# Side-chain swaps in a nanobody against a CdiI C-terminal domain-containing protein

The starting design is a 114-residue nanobody that sits across several strands and nearby loops of its target, a CdiI C-terminal domain-containing protein from a Dependentiae bacterium.

Target sequence: MNKIYIEVIREEIVVFEGVPCARGKITIGDFDERFGIALEYWTLEDYKRQWRDGLERINTHDKSCFVTYVQDPEKSPFLNWWNLYKVGNKIIIRNQILFAHLYSNKIGDKRFTPNNCYDFLDERIMPEPDEPMPAEWIIDLE

Starting nanobody: QVQLVESGGGLVQAGGSLRLSCAASGSTSSSENMGWYRQAPGKQRELVAAINFAGETYYADSVKGRFTLSRDNAKNTVYLQMNSLKPEDTAVYYCNVLGNDYYWGQGTQVTVSS

Folding the sequences together gives this model.
């Protein structure tokens, strides 16, 4: 049974604060959360393709992601993604922010795309012993 | 659902300082990714300072070197220390979880007189 699922739930575009948006939902086991999908920089099909490829990627790689929000780095200082980490027989998922200035130096003149987003994945950082764990979702591979 | 409460705004003379606080309660998938936004009359809301889970930070160019964001993870609280304030910093300041465009609190007014 596939316990990770991400989908567009409303394709009607609503302009929110000047940005055309659709609606998505991520489901992880019994958890779900809705999110806004910004459409100025990536098309809806770009997001859907990235989600399909990102889910497939974790079968053969230790890290993957679902990008849920991205805009032109000159217009938005960050992107939002859900990062997947394969650790033993588990997939660990975090909802994270990547600041544009941290990836724009690496990407140069290129765009952040569904194909190259994986180049910016970092390792799963563990907090110091006296700091709280971030929110994580864990799925067993069986 | 996260509940966010901003405080610490007020009236201050140019060159002065203020410290804003944002207390978060409840839960969300991204409560570790916090930022301060501001909105001046007739302008769009802009992200001023932010911190992600990894501790990486962002500051808008207009506030770099003057504003410092800090986080107390034990209290689920973020602070914005604003130094060398300018009249251009006058705005309503909001804290929020990054990536959330649904829930905005009332904000806290910062007014910098010349």
């Amino acid at each position: 049974m596939n316990k990770i699922y991400i989908e567009v739930i409303r394709e009607e575009i609503v302009v929110f604060e000047g940005v055309p948006c659709a609606r998505g939902k991520i489901t992880i086991g019994d958890f779900d959360e809705r999110f806004g999908i910004a459409l100025e920089y990536w098309t809806l099909e770009d997001y859907k393709r990235q989600w399909r490829d990102g889910l497939e990627r974790i079968n053969t790689h230790d890290k993957s992601c679902f990008v849920t929000y991205v805009q032109d780095p000159e217009k938005s200082p960050f992107l939002n993604w859900w990062n997947l980490y394969k650790v033993g027989n588990k997939i660990i998922i975090r909802n994270q922010i990547l600041f544009a200035h941290l990836y724009s130096n690496k990407i140069g003149d290129k765009r952040f795309t569904p194909n190259n987003c994986y180049d910016f994945l970092d390792e799963r950082i563990m907090p110091e012993p006296d700091e709280p764990m971030p929110a994580e979702w864990i799925i067993d591979l069986e | 659902q996260v509940q966010l409460v901003e405080s610490g705004g007020g009236l201050v003379q140019a060159g002065g300082s203020l410290r804003l606080s944002c207390a978060a309660s409840g839960s969300t998938s991204s409560s570790e990714n916090m930022g301060w936004y501001r909105q001046a009359p007739g302008k769009q809301r802009e992200l001023v300072a932010a911190i992600n889970f990894a501790g990486e930070t962002y500051y808008a160019d207009s506030v770099k070197g003057r504003f410092t964001l800090s986080r107390d993870n034990a209290k689920n609280t973020v602070y914005l220390q604003m130094n060398s304030l300018k009249p251009e910093d006058t705005a309503v300041y909001y804290c929020n979880v990054l990536g959330n465009d649904y829930y905005w609190g009332q904000g806290t007014q910062v007014t910098v007189s010349s």

Numbering runs sequentially along each chain and follows no antibody scheme. The binder's CDR1 loop lies by target Glu33, Asn95 and Ala135, and CDR2 gathers around target Phe99. CDR3 reaches from target Phe78 and Ile97 to Phe16 and Arg23.

All structures and binding effects described here are predictions, and none has been measured. Each mutant is made from the working design, the best so far, and replaces it only by ranking higher. Every swap is in the binder.

## 1. Tyr58 to Gln

Tyr58, in CDR2, rests against target Pro77 and Phe99. Swapping it for Gln is predicted to weaken binding. The pose shifts: Gln58 keeps Phe99 and hydrogen-bonds to the target's Ile97 backbone, but leaves Pro77, and binder Ser29 loses its hydrogen bonds. A flexible amide probably covers this nonpolar patch less well than a ring.

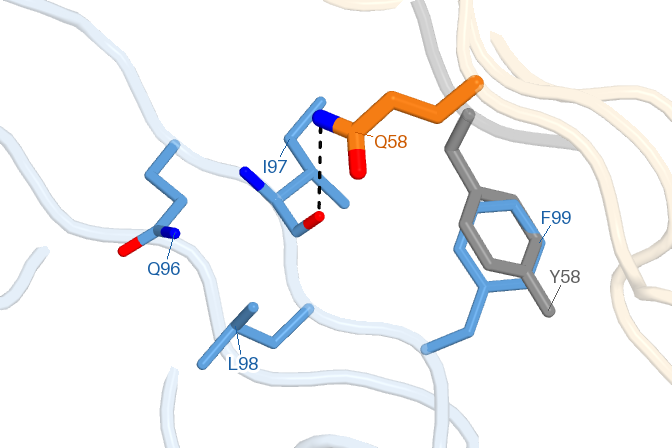
Tyr58 to Gln near target Ile97 and Phe99, with the old binder overlaid on the new pose (old side chain gray, new orange, target residues blue). Here and below, any dashes link polar atoms that lie close in one sampled model; some don't hold up in repeat predictions, and the text doesn't count them.

## 2. Ser30 to Ile, Asn52 to Arg, Phe53 to Gly

Ser30, in CDR1, grazes target Asn95. In CDR2, Asn52 hydrogen-bonds to the target's Ile97 backbone and touches Phe99, while Phe53 meets target Pro134. With all three swapped, computed binding goes down sharply. Arg52 preserves the old contacts, but Ile30 and Gly53 make no lasting ones, and binder Ser29 lets go of target Trp82 and Asn95. A disturbed CDR1 may contribute, though no swap can be singled out.

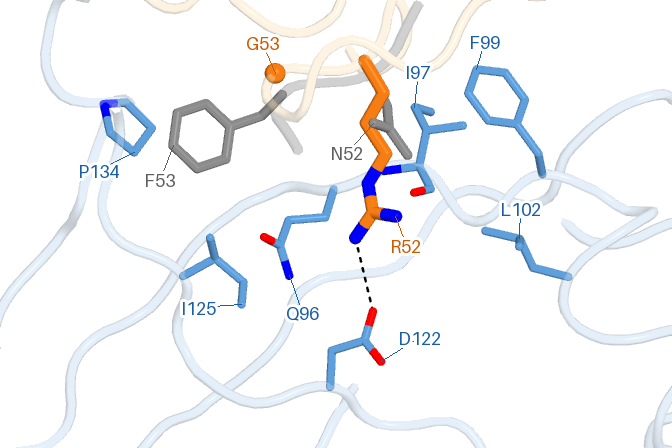
Asn52 to Arg and Phe53 to Gly, with target Ile97, Phe99 and Pro134.

## 3. Ala50 to His, Phe53 to Trp, Tyr58 to Ala

Within CDR2, Ala50 and Tyr58 both touch target Phe99, Tyr58 also meets Pro77, and Phe53 lies against Pro134. The mutant ranks far lower. Its placement is too uncertain for contacts to be read. Crowding Phe99 with histidine while removing the ring at 58 is one possible cause.

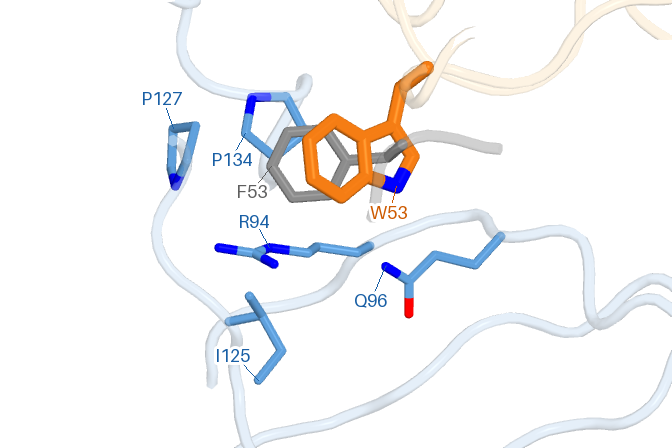
Phe53 to Trp, with target Arg94, Ile125 and Pro134.

## 4. Glu56 to Phe

Glu56, in CDR2, lies along target Phe99 and Leu102. Phe in its place is predicted to impair binding severely. The ring touches the same residues, while elsewhere binder Trp104 gains target Phe16 and binder Ser29 loses its bond to target Asn95. These changes do little to explain so large a drop, but nonpolar neighbors evidently do not guarantee that a ring will suit.

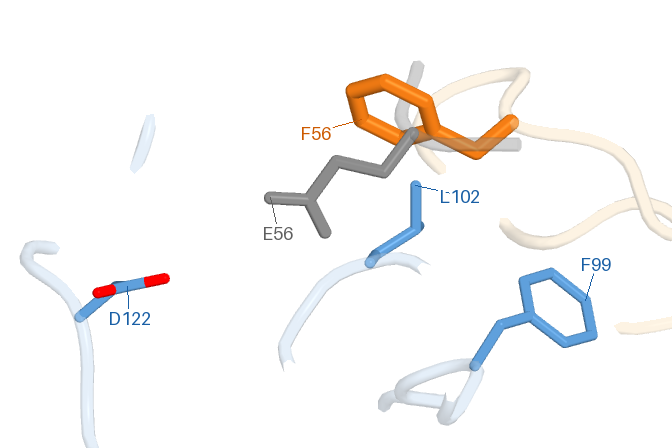
Glu56 to Phe, with target Phe99, Leu102 and Asp122.

## 5. Ser31 to Leu, Phe53 to Tyr, Asp101 to Phe

Ser31, in CDR1, has no stable partner, Phe53 touches target Pro134, and Asp101, in CDR3, touches target Phe16. Together the swaps are predicted to strengthen binding, and this mutant becomes the working design.

Leu31 remains free, while Tyr53 adds target Arg94 and Ile125, hydrogen-bonding to the latter's backbone. Phe101 spreads across target Phe16, Cys21, Gly36 and Tyr69, and binder Tyr102 gains target Phe16 and Phe35. Replacing a charge with a ring on this largely nonpolar surface is a plausible benefit, although it is not tested alone.

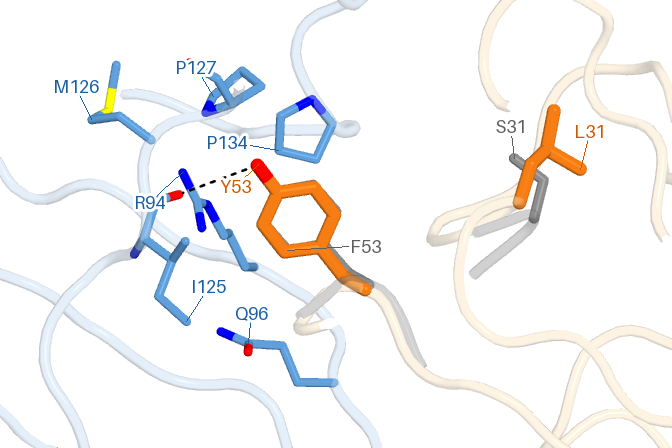
Phe53 to Tyr and Ser31 to Leu, with target Arg94, Ile125 and Pro134.

## 6. Tyr58 to Phe

This swap removes only the hydroxyl from the ring touching target Pro77 and Phe99. Computed binding is essentially unchanged, so Tyr58 stays. Phe58 keeps both contacts. Taken with the glutamine result, this suggests that the ring matters and the hydroxyl adds little.

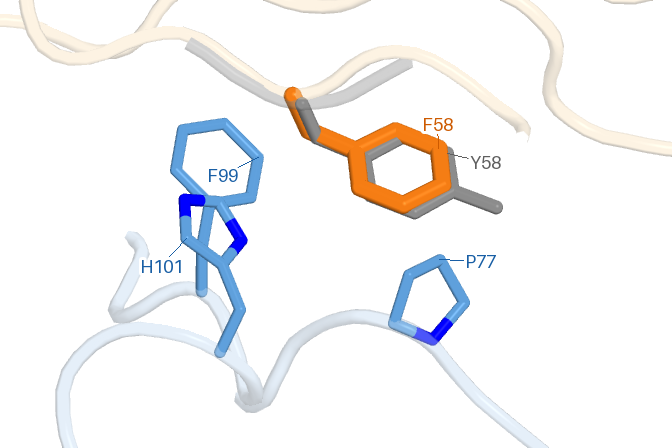
Tyr58 to Phe, with target Pro77, Phe99 and His101.

## 7. Asn33 to Lys, Tyr53 to Phe, Phe101 to Asn

Asn33, in CDR1, hydrogen-bonds to the target's Asn95 backbone and touches Ile97. Tyr53 bonds to the backbone of target Ile125, and Phe101 covers the patch around target Cys21 and Tyr69. The combination is expected to hurt binding. Lys33 still bonds to Asn95 and Phe53 gives up Ile125, while Asn101 merely brushes Phe16. Uncovering the nonpolar patch is a likely cost, though the effects are not separated.

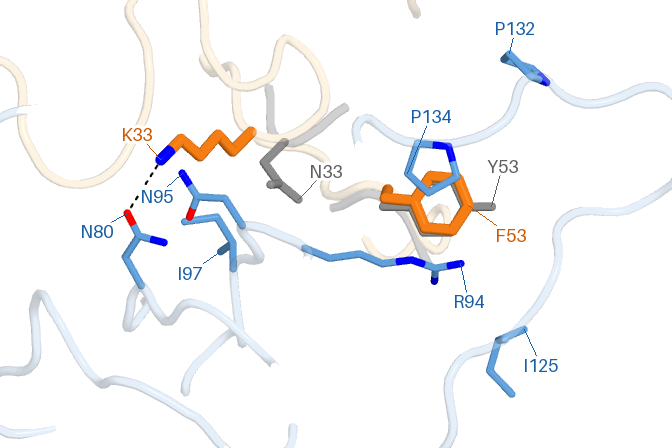
Tyr53 to Phe and Asn33 to Lys, with target Asn95, Ile97, Ile125 and Pro134.

## 8. Asn33 to Tyr

Here Asn33, with its bond to the target's Asn95 backbone and its contact with Ile97, is swapped alone. Computed binding goes down. Tyr33 leans on target Ile97 and Phe99 without making that bond, and binder Phe101 slips off target Phe16. A small amide seems better suited than a bulky ring to pairing with this strand.

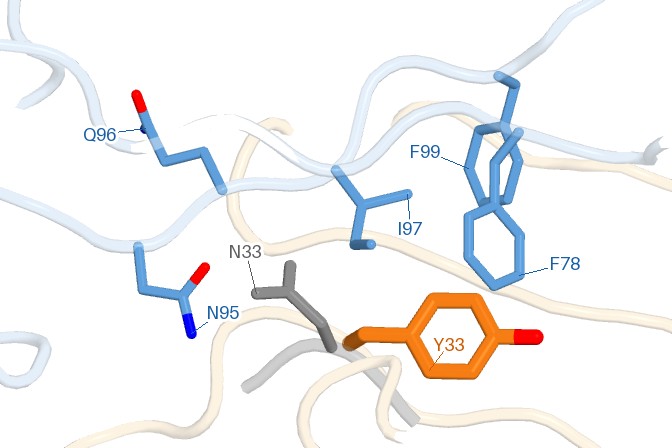
Asn33 to Tyr, with target Asn95, Ile97 and Phe99.

## 9. Ser29 to Val, Asn52 to Met, Phe101 to Val

Ser29, in CDR1, hydrogen-bonds to target Glu33 and Asn95 beside Phe31, Trp82 and Trp137. Asn52 bonds to the target's Ile97 backbone, and Phe101 covers the Phe16 patch. A large loss of binding is predicted for this mutant. Val29 retains only Phe31, Met52 stays by Ile97 without bonding, and Val101 no longer reaches Phe16. Losing polar anchors in two loops probably outweighs the contacts that binder Tyr53 gains around target Pro132.

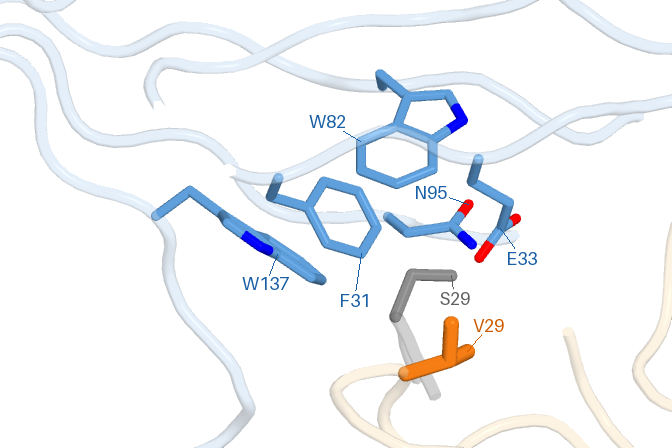
Ser29 to Val, with target Phe31, Glu33, Trp82 and Asn95.

## 10. Ser30 to Gly

Ser30 has only a glancing contact with target Asn95. The swap is predicted to improve binding and enters the working design. Gly30 touches Asn95 just as lightly, so contacts do not explain the gain. Glycine's backbone freedom may let CDR1 settle more comfortably.

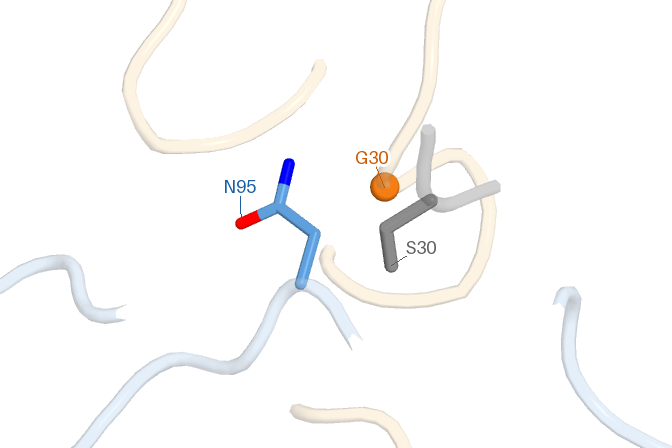
Ser30 to Gly, beside target Asn95.

## 11. Ser29 to Ala, Asn52 to Asp

Ser29 hydrogen-bonds to target Glu33 and Asn95, and Asn52 to the target's Ile97 backbone. The double mutant ranks lower. Ala29 has no persistent contact, and Asp52 keeps only target Phe99. Both swaps remove a side-chain hydrogen-bond donor, so either or both could be responsible.

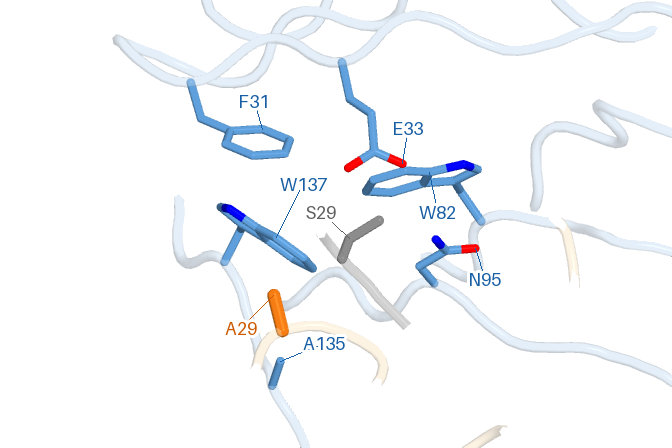
Ser29 to Ala, with target Glu33, Trp82, Asn95 and Trp137.

## 12. Tyr53 to Ala

In the working design, Tyr53 hydrogen-bonds to target Arg94, Gln96 and the Ile125 backbone, and also touches Pro134. Alanine leaves computed binding about level, and Tyr53 is retained. Ala53 holds none of these contacts, though binder Asn52 settles against target Ile97. The tyrosine appears dispensable despite its many partners, perhaps because its bonds only replace ones to water.

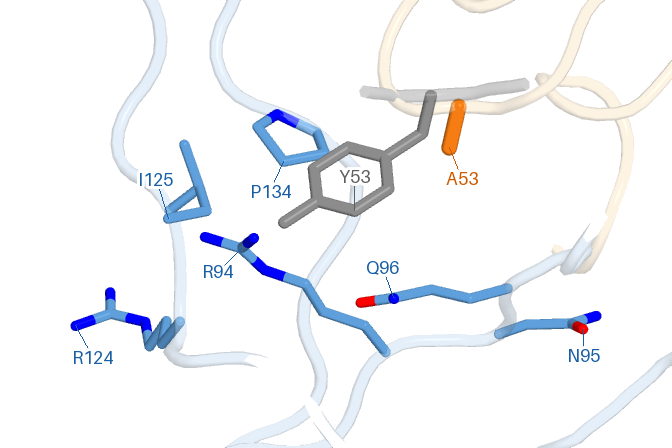
Tyr53 to Ala, with target Arg94, Gln96, Ile125 and Pro134.

## 13. Thr57 to Val, Leu98 to Ala, Tyr102 to His

The backbone of Thr57, in CDR2, bonds to target His101. In CDR3, Leu98 sits among target Phe78, Ile97 and Phe99, and Tyr102 lies against target Phe35 and Gly36. This mutant ranks much lower. Val57 lacks the bond, Ala98 reaches only Ile97, and His102 moves to Phe16. Hollowing out the hydrophobic cluster at 98 is a reasonable suspect among the three swaps.

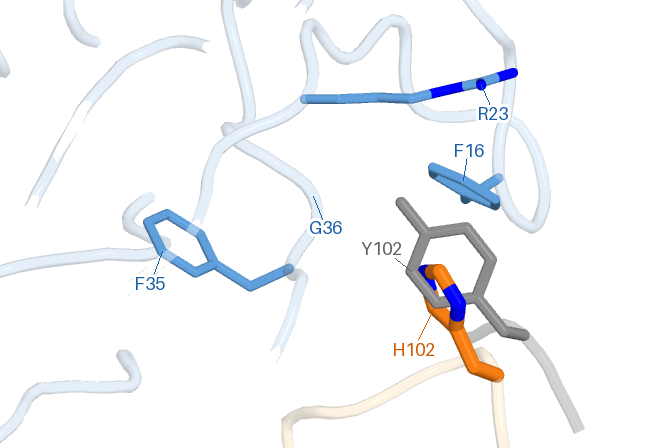
Tyr102 to His, with target Phe16, Arg23, Phe35 and Gly36.

## 14. Gly30 to Gln, Leu98 to Tyr, Tyr102 to Asn

Gly30 skims target Asn95, Leu98 joins the target's Phe78, Ile97 and Phe99 cluster, and Tyr102 meets target Phe35 and Gly36. The swaps are expected to hurt binding badly. Gln30 gains a bond to Asn95, but Tyr98 loses Phe99, Asn102 makes only faint contacts, and binder Leu47 parts from target Phe78. Poorer nonpolar fit and the loss of glycine's flexibility may both count.

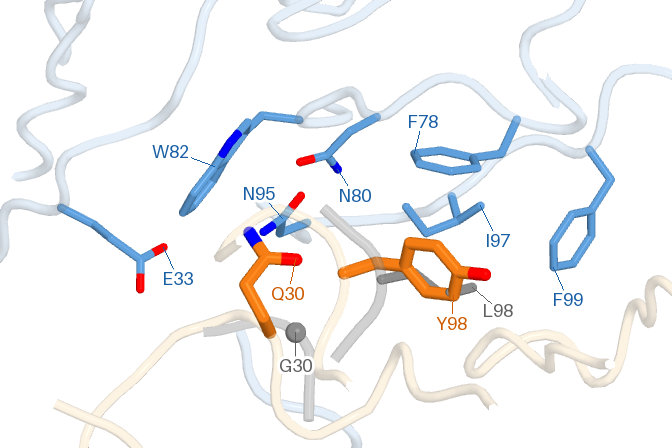
Leu98 to Tyr and Gly30 to Gln, with target Phe78, Asn95, Ile97 and Phe99.

## 15. Glu32 to Trp

Glu32, in CDR1, touches target Pro134 and hydrogen-bonds to the Ala135 backbone. The mutant ranks about the same and is not adopted. Trp32 lies along target Pro132, Met133 and Pro134, so broader contact may simply offset the lost bond.

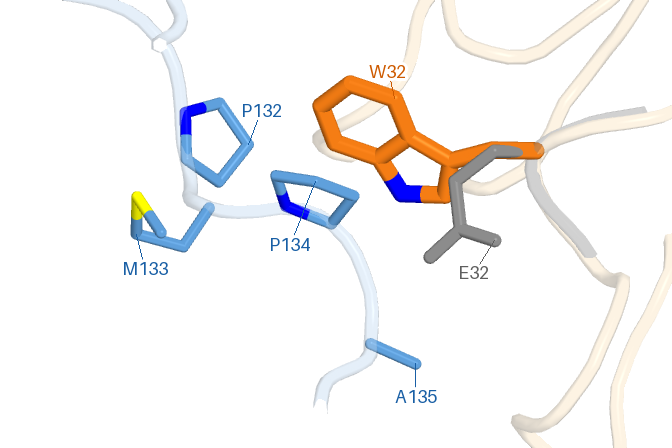
Glu32 to Trp, with target Pro132, Met133, Pro134 and Ala135.

## 16. Glu32 to Arg, Tyr102 to Trp

Glu32 meets target Pro134 and Ala135, while Tyr102 rests against target Phe35 and Gly36. Computed binding goes up, and both swaps join the working design.

The pose shifts, with Arg32 forming a salt bridge to target Glu33, bonding to Asn95 and touching Ala135 and Trp137. It appears to take over from binder Ser29, which loses Glu33, Asn95 and Trp137. Binder Leu31 now pairs its backbone with those of target Met133 and Ala135, and Trp102 lies against target Arg23. Charge complementarity at 32 and a possible cation–π contact at 102 could each contribute.

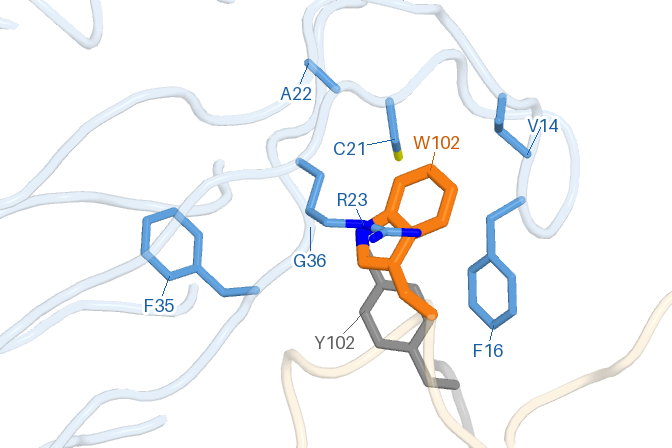
Tyr102 to Trp, with target Phe16, Arg23, Phe35 and Gly36.

## 17. Arg32 to Leu, Asn52 to Ile, Tyr58 to Val

Arg32 pairs with target Glu33 and Asn95, Asn52 bonds to the target's Ile97 backbone, and Tyr58 touches target Pro77, Phe99 and His101. The swaps are predicted to weaken binding greatly. Leu32 only brushes Ala135, Ile52 makes no hydrogen bond, and Val58 keeps just Phe99. These aliphatic side chains cannot reproduce the polar links or the ring's reach, and the losses probably add up.

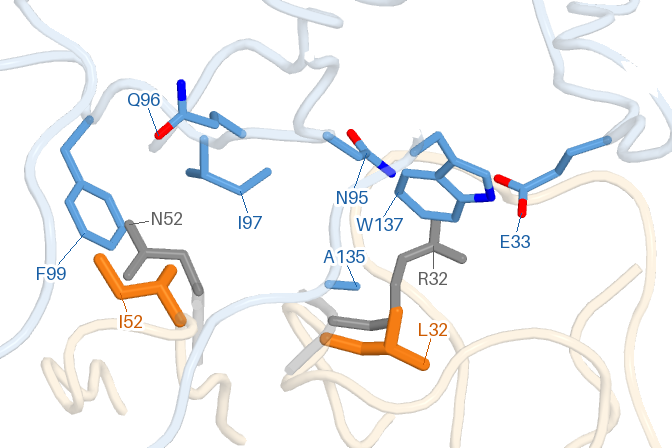
Arg32 to Leu and Asn52 to Ile, with target Glu33, Asn95, Ile97 and Phe99.

## The final design and what the target wants

Mutant 16 is the best overall, ranking far higher than the start with a confidently predicted interface. It carries Gly30, Leu31, Arg32, Tyr53, Phe101 and Trp102.

Final nanobody: QVQLVESGGGLVQAGGSLRLSCAASGSTSGLRNMGWYRQAPGKQRELVAAINYAGETYYADSVKGRFTLSRDNAKNTVYLQMNSLKPEDTAVYYCNVLGNFWYWGQGTQVTVSS

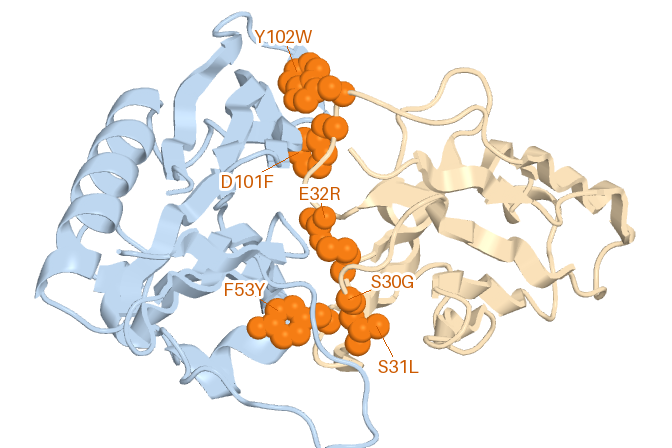
The final complex, with the target pale blue, the binder pale orange and side chains that differ from the start as orange spheres.

The predictions favor nonpolar cover on two target patches. Around Pro77, Ile97 and Phe99, the binder does best with a ring at 58, either Tyr or Phe, together with Leu98 and a small Ala50. Around target Phe16, Cys21 and Tyr69, the favored designs place Phe101, with a large aromatic residue at 102 nearby.

The favored polar links run from binder Asn33 and Asn52 to the backbone of target Asn95 and Ile97. Target Glu33 and Asn95 also want a hydrogen-bond donor, supplied first by binder Ser29 and finally by Arg32. Glycine is preferred at binder position 30, whereas position 53 tolerates even alanine. Support for positions 29, 50, 52, 98, 101 and 102, and for Arg32, comes only from combined swaps and is less certain.

The predictions argue against Tyr at 33, Phe in place of Glu56 and Gln at 58. They also disfavor combinations that strip away the polar anchors or replace the well-fitted side chains at 98 and 101.